# Fitting a helical minibinder to a TfoX domain

How does a small protein grip a surface where oily and aromatic side chains lie among long, positively charged ones? Nonpolar groups gain from being covered, whereas charged groups resist leaving water without a partner. This is the problem posed by a site of strands and loops on the TfoX N-terminal domain-containing protein from Limisphaerales.

Target sequence: MADGSFSQFVREQLDGLPGIAFRRMFGGEGLYLGETFFGILHRGRLYFKTDAASRPDYEAAGMGPFQPNARQCLPAYREVPAAVLEDAAQLSTWAMRAAQCHPQSKAKRSARRRPRR

Starting binder, 64 residues: SELEILKRFLIKEGSSVAKLFMETLEDSEKEGESGEEIVKHLMMEMRHLFPEFLEKFEKFVESQ

The predicted pose of the binder on its target:
């Protein structure tokens, strides 16, 4: 009941995002906007993908990395702060930012830095 | 099949990461997801969460 309540709460908070989808994933659910994987629901916690630009906001809120087991740590994914979770507009903003975090930013920087983004 | 190749890889690896993906694979089979969709989705998860593990899988596939 409590874990199902958290998953339902997150679904309700993100219901307004076009193309939001939840798929079963090891130990929880994976979150997608369209075809873009951006987040993880795991054991009653929500994590979003981060990059160098967004991660400091999570760190400033004291949020740690996703650890799917005792030996694995995925620092690119950070727990969403409770204050953000509780504000659907803010949560949606952070979700959209997470969906834009791609490894291609390095490739764009090296290949396309001369033109404006 | 690609699913059978993936299962063999996960068994051979036997790591904590491989066990996470085997659990997801088995759950997806119970839900009736097709083998092709299972492989596609697990490779996306590897790409985003465990990119070095995906590299190992791709090399394993090449050796088959």

All structures and binding effects described here are computed, and none is measured. Every substitution is made in the binder, and each variant is built from and compared with the working design, the best one so far. The starting binder has no reliably modelled position on the target.

## Variant 1

Ser28, in the binder's second helix, and Glu45, in its third, have no established contacts. Is binding impaired by Ser28Glu with Glu45Lys?

Prediction: Yes, it is impaired. The model still cannot place the binder with confidence, so contacts offer no explanation.

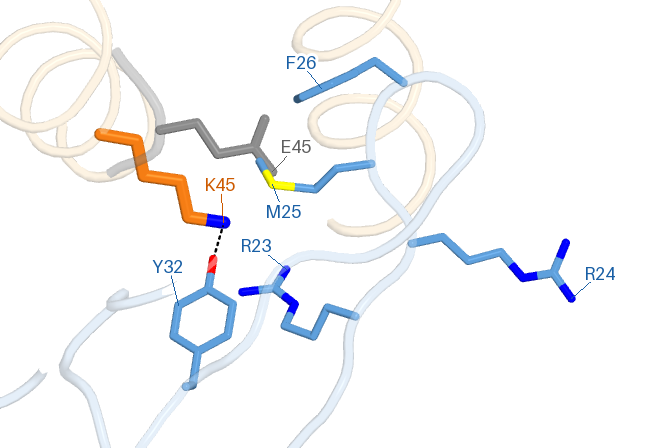
Glu45Lys near target Arg24, Met25 and Phe26, with the old side chain in gray, the new one in orange and target residues in blue. The close-ups each come from a single predicted structure, whose polar contacts are dashed; some don't hold up in repeat predictions, and the text doesn't count them.

## Variant 2

Binder Leu20 and Phe21 are second-helix neighbours, also without known partners. Is Leu20Phe with Phe21His favourable or unfavourable for binding?

Prediction: Unfavourable. The binder's placement remains uncertain, and neither substitution can be singled out.

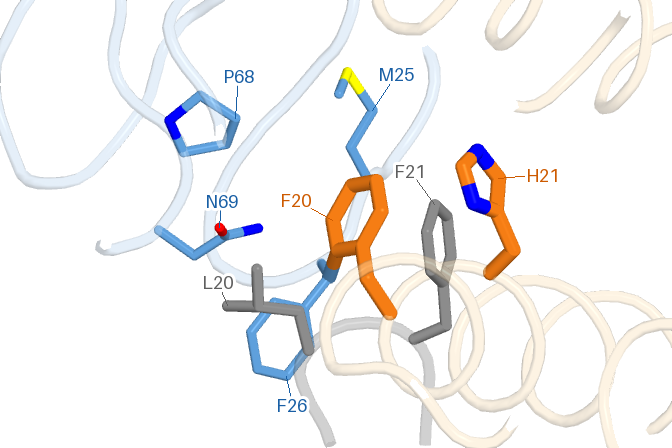
Leu20Phe and Phe21His with target Met25, Phe26, Pro68 and Asn69.

## Variant 3

Binder Glu33 lies in the loop after the second helix and, like Phe21, has no defined contacts yet. Does Phe21Lys with Glu33Asp disrupt association with the target?

Prediction: Yes, association is weakened. With no dependable arrangement to inspect, the cause is unclear, and the starting binder remains the working design.

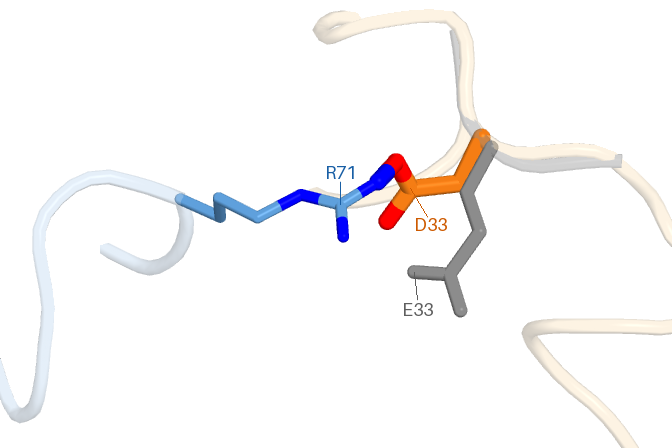
Glu33Asp with target Arg71, the old binder overlaid on the new pose.

## Variant 4

Neither Glu31, in the binder's second helix, nor Glu45 has an established partner. Is binding impaired by Glu31Arg with Glu45Leu?

Prediction: Not at all; it is greatly enhanced. The binder now takes a defined position, with Leu45 against target Met25 and Phe37. Arg31 rests against target Arg24 despite their like charges. Leucine plausibly suits those nonpolar neighbours better than glutamate or lysine, although neither substitution is tested alone. Both enter the working design.

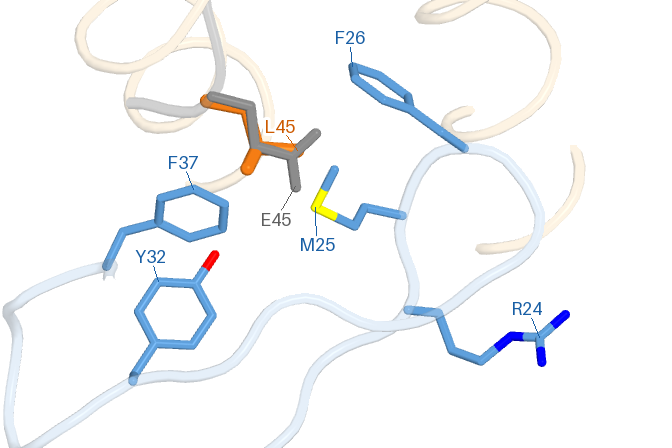
Glu45Leu with target Met25, Phe26, Tyr32 and Phe37.

## Variant 5

Binder Glu23, in the second helix, makes no lasting contact with the target. Is Glu23Lys favourable or unfavourable for binding?

Prediction: Unfavourable. The lysine only grazes target Gly27, which does not explain the decline. Adding positive charge near an arginine-rich surface may contribute.

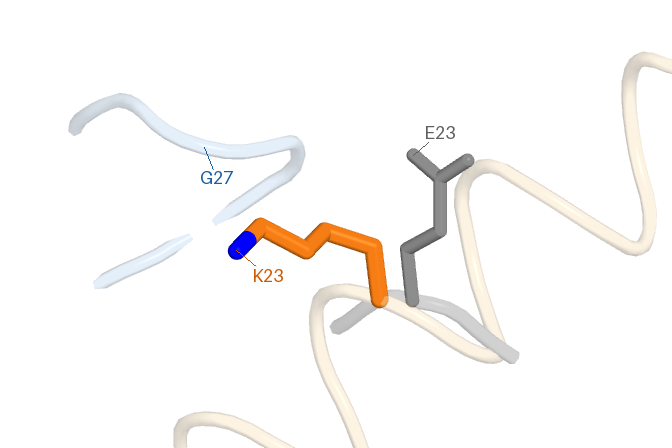
Glu23Lys with target Gly27.

## Variant 6

Binder Ser28, like Glu23, has no consistent partner on the target. Does Glu23Lys with Ser28Asp disrupt association?

Prediction: Yes, association suffers. Lys23 again brushes target Gly27, and Asp28 finds no partner. Binder Asp27 loses its salt bridge to target Arg24, and binder His41 its hydrogen bond to target Tyr32. These losses may account for the decline, and the pair is set aside.

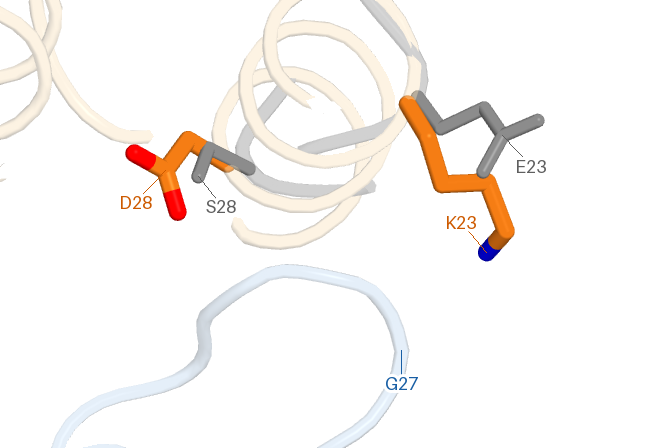
Glu23Lys and Ser28Asp with target Gly27.

## Variant 7

Binder Leu49, in the third helix, nestles among target Phe26, Phe37, Leu74 and Tyr77. Is binding impaired by Leu49His?

Prediction: Yes, severely. The binder can no longer be placed reliably. A polar imidazole ring is probably a poor substitute for leucine in this largely hydrophobic cluster, suggesting that Leu49 anchors the interface.

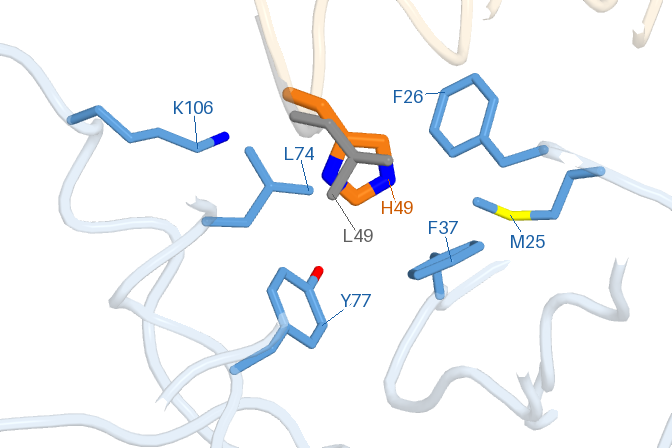
Leu49His with target Phe26, Phe37, Leu74 and Tyr77.

## Variant 8

Binder His48, in the third helix, leans on target Phe37, while Glu23 has no regular contact. Is Glu23Lys with His48Glu favourable or unfavourable for binding?

Prediction: Strongly favourable. Glu48 keeps the Phe37 contact and adds a salt bridge to target Lys49, while Lys23 settles against target Gly27. Because Glu23Lys alone is predicted to hurt, the gain probably comes from Glu48, whose carbon chain can meet the ring while its carboxylate reaches the lysine. The working design takes both substitutions.

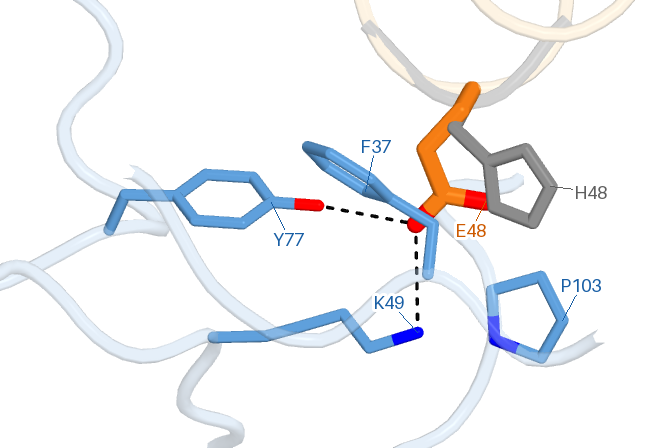
His48Glu with target Phe37, Lys49 and Tyr77.

## Variant 9

Binder Asp27, in the second helix, forms a salt bridge with target Arg24. Binder Glu48 pairs with target Lys49 and touches Phe37. Does Asp27Met with Glu48Leu disrupt association?

Prediction: Yes, association is badly disrupted. Met27 lies against target Arg24 and Leu48 against target Phe37, Leu74 and Tyr77, but both salt bridges vanish and binder Leu49 loses touch with Phe37. The added nonpolar contact apparently cannot repay these losses, though the blame cannot be divided between the substitutions.

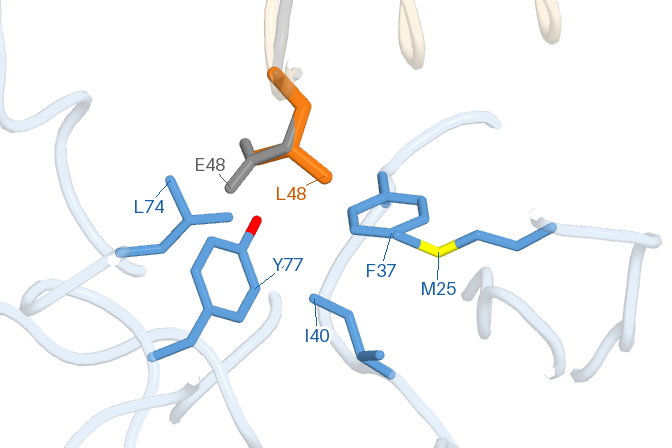
Glu48Leu with target Phe37, Leu74 and Tyr77, the old binder overlaid on the new pose.

## Variant 10

Binder Leu20 sits against target Phe26 and Pro68, and Glu48 against target Phe37 and Lys49. Is binding impaired by Leu20Thr with Glu48Tyr?

Prediction: Yes, greatly, and the binder's position becomes uncertain. Threonine offers less nonpolar surface than leucine, and tyrosine cannot replace a salt bridge, so either could be responsible.

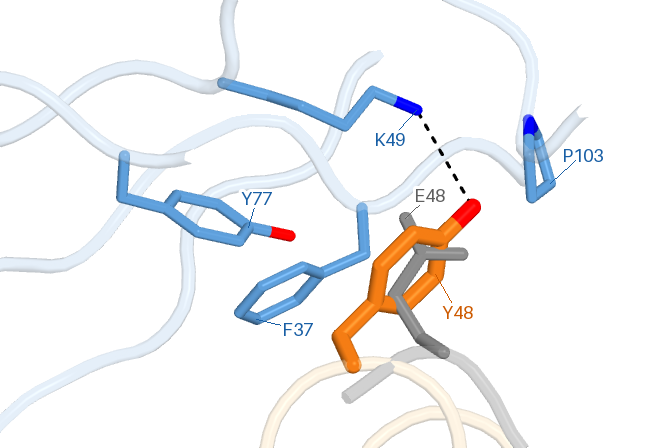
Glu48Tyr with target Phe37, Lys49 and Tyr77.

## Variant 11

Binder Gly35, at the start of the third helix, does not engage the target. Is Gly35Pro favourable or unfavourable for binding?

Prediction: Neither; it looks neutral. Pro35 also stays clear of the target, and proline is often tolerated in a helix's first turn. The working design keeps glycine.

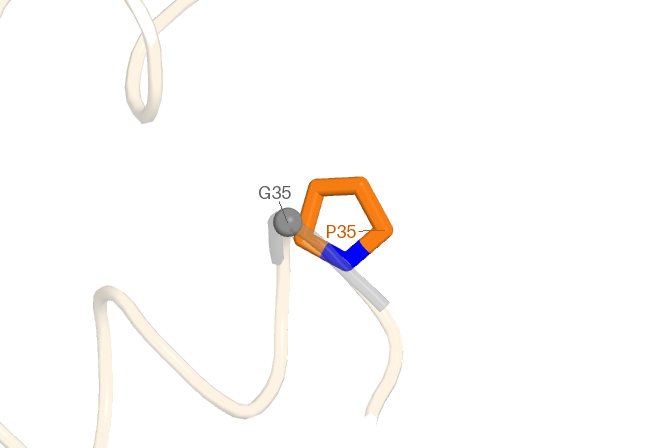
Gly35Pro, with no target residue close enough to be drawn.

## Variant 12

Binder Glu37, in the third helix, only skims target Arg23. Does Glu37Lys disrupt association?

Prediction: No, association is essentially unaffected. Lys37 makes the same marginal contact, probably too slight for the charge reversal to matter. It is not carried forward.

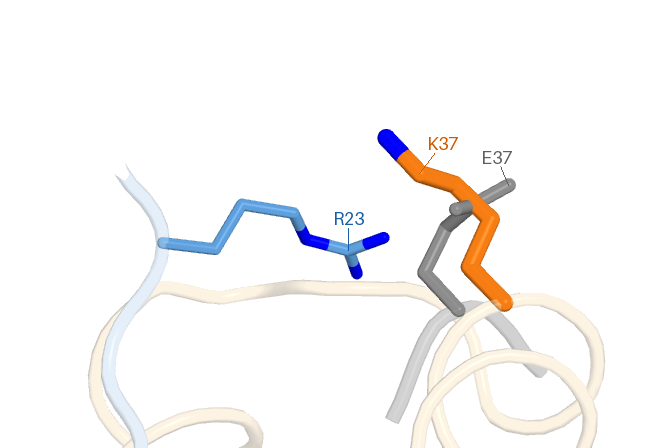
Glu37Lys with target Arg23.

## Variant 13

The binder's loop residue Glu33 forms a salt bridge with target Arg23. Is binding impaired by Glu33Phe?

Prediction: No, it is preserved. Phe33 lies against Arg23, and binder His41 gains a hydrogen bond to that arginine, while binder Lys23 comes near the like charge of target Arg24. The new contacts may offset the lost bridge. With no clear gain, Glu33 stays.

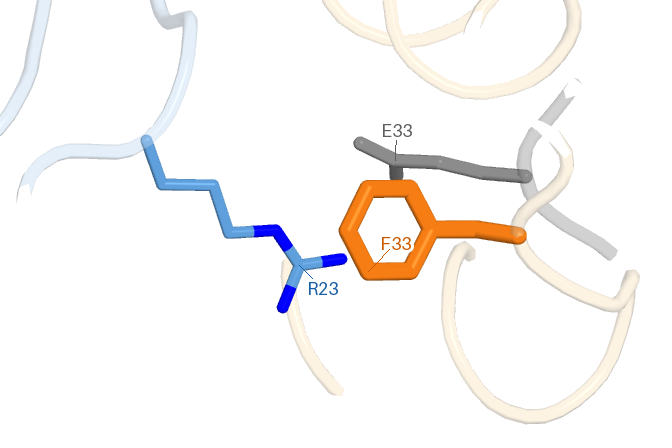
Glu33Phe with target Arg23.

## Variant 14

Binder Leu20 makes nonpolar contact with target Phe26 and Pro68. Is Leu20Tyr favourable or unfavourable for binding?

Prediction: Strongly unfavourable. Tyr20 keeps both partners and adds hydrogen bonds to target Asn69 and the Pro68 backbone. However, binder Ser16 loses its contacts with target Arg71 and Gln72, and binder Asp27 its bridge to target Arg24. The larger ring seems to shift the second helix, costing more than it gains.

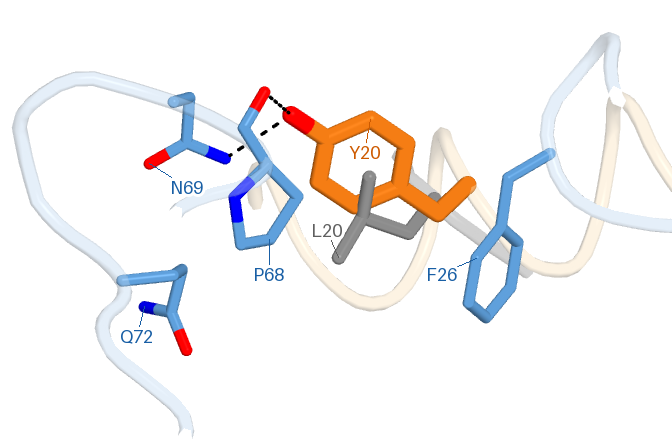
Leu20Tyr with target Phe26, Pro68, Asn69 and Gln72.

## Variant 15

Binder Ser16, in the second helix, touches target Arg71 and hydrogen-bonds to Gln72. Binder Phe50, in the loop after the third helix, rests on target Phe26 and Leu74. Does Ser16Phe with Phe50Thr disrupt association?

Prediction: Yes, association is severely disrupted, and no trustworthy arrangement remains. Phe16 removes a hydroxyl and adds bulk, while Thr50 gives up an aromatic ring beside the hydrophobic cluster. Either or both could be the cause.

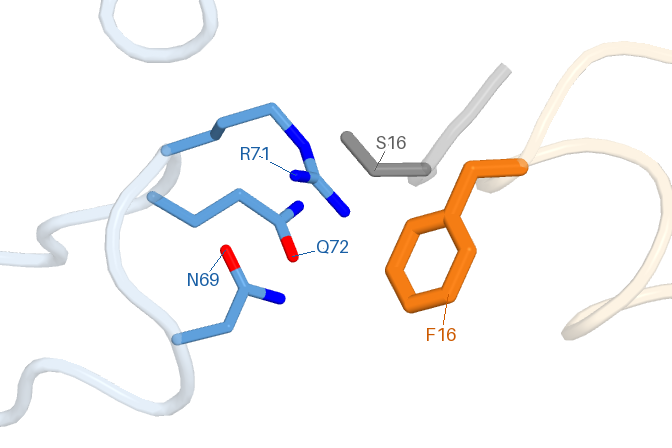
Ser16Phe with target Asn69, Arg71 and Gln72.

## Variant 16

Binder Ser28 still has no persistent contact with the target. Is binding impaired by Ser28Asp?

Prediction: No, it is enhanced. Asp28 forms a salt bridge with target Arg23, and binder His41 gains a hydrogen bond to the same arginine. These plausibly outweigh the approach of binder Lys23 to target Arg24. The same aspartate finds no partner in variant 6, which lacks Glu48, so its value seems to depend on the rest of the interface. It joins the working design.

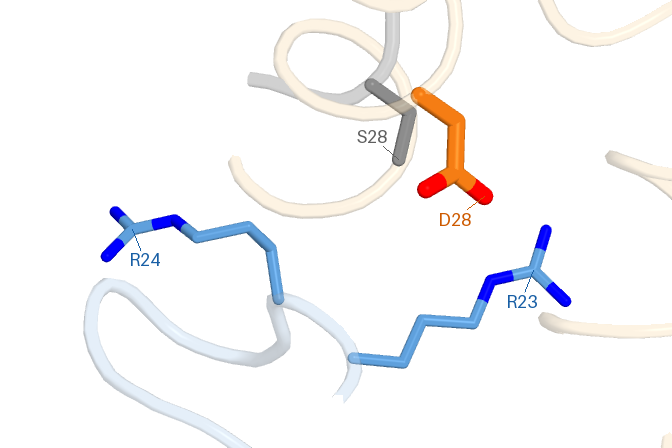
Ser28Asp with target Arg23 and Arg24.

## The resulting design

Variant 16 is the best overall, carrying Glu23Lys, Ser28Asp, Glu31Arg, Glu45Leu and His48Glu. Its interface is modelled with confidence, and it is predicted to bind far better than the starting binder.

Final binder: SELEILKRFLIKEGSSVAKLFMKTLEDDEKRGESGEEIVKHLMMLMRELFPEFLEKFEKFVESQ

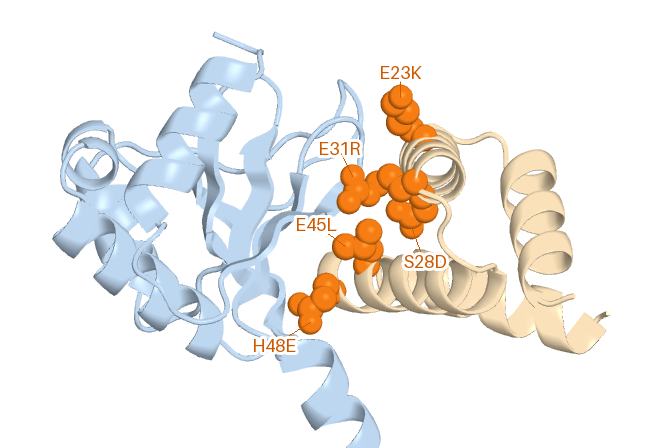
The whole final complex, with the target in pale blue, the binder in pale orange and side chains that differ from the start as orange spheres.

## What does this target want from a binder?

The predictions favour a nonpolar centre covering target Met25, Phe26, Phe37, Leu74 and Tyr77. Binder Leu20, Leu45 and Leu49 supply it, with Phe21, Met44 and Phe50 alongside. The clearest single-substitution evidence supports leucine at positions 20 and 49.

Around that centre, they favour acidic side chains that reach the target's positive charges: binder Glu48 for target Lys49, Asp27 for Arg24, and Asp28 for Arg23. Small polar residues complete the modelled interface, with binder Ser16 hydrogen-bonding to target Gln72 and binder Thr24 to the backbone of target Phe26. Binder positions 33, 35 and 37 tolerate the substitutions tried.

The predictions argue against a polar ring at binder position 49, a bulky tyrosine at 20, and trading the acids at 27 and 48 together for oily residues. They also discourage judging a substitution by its new contacts alone, since these can come at the expense of existing ones.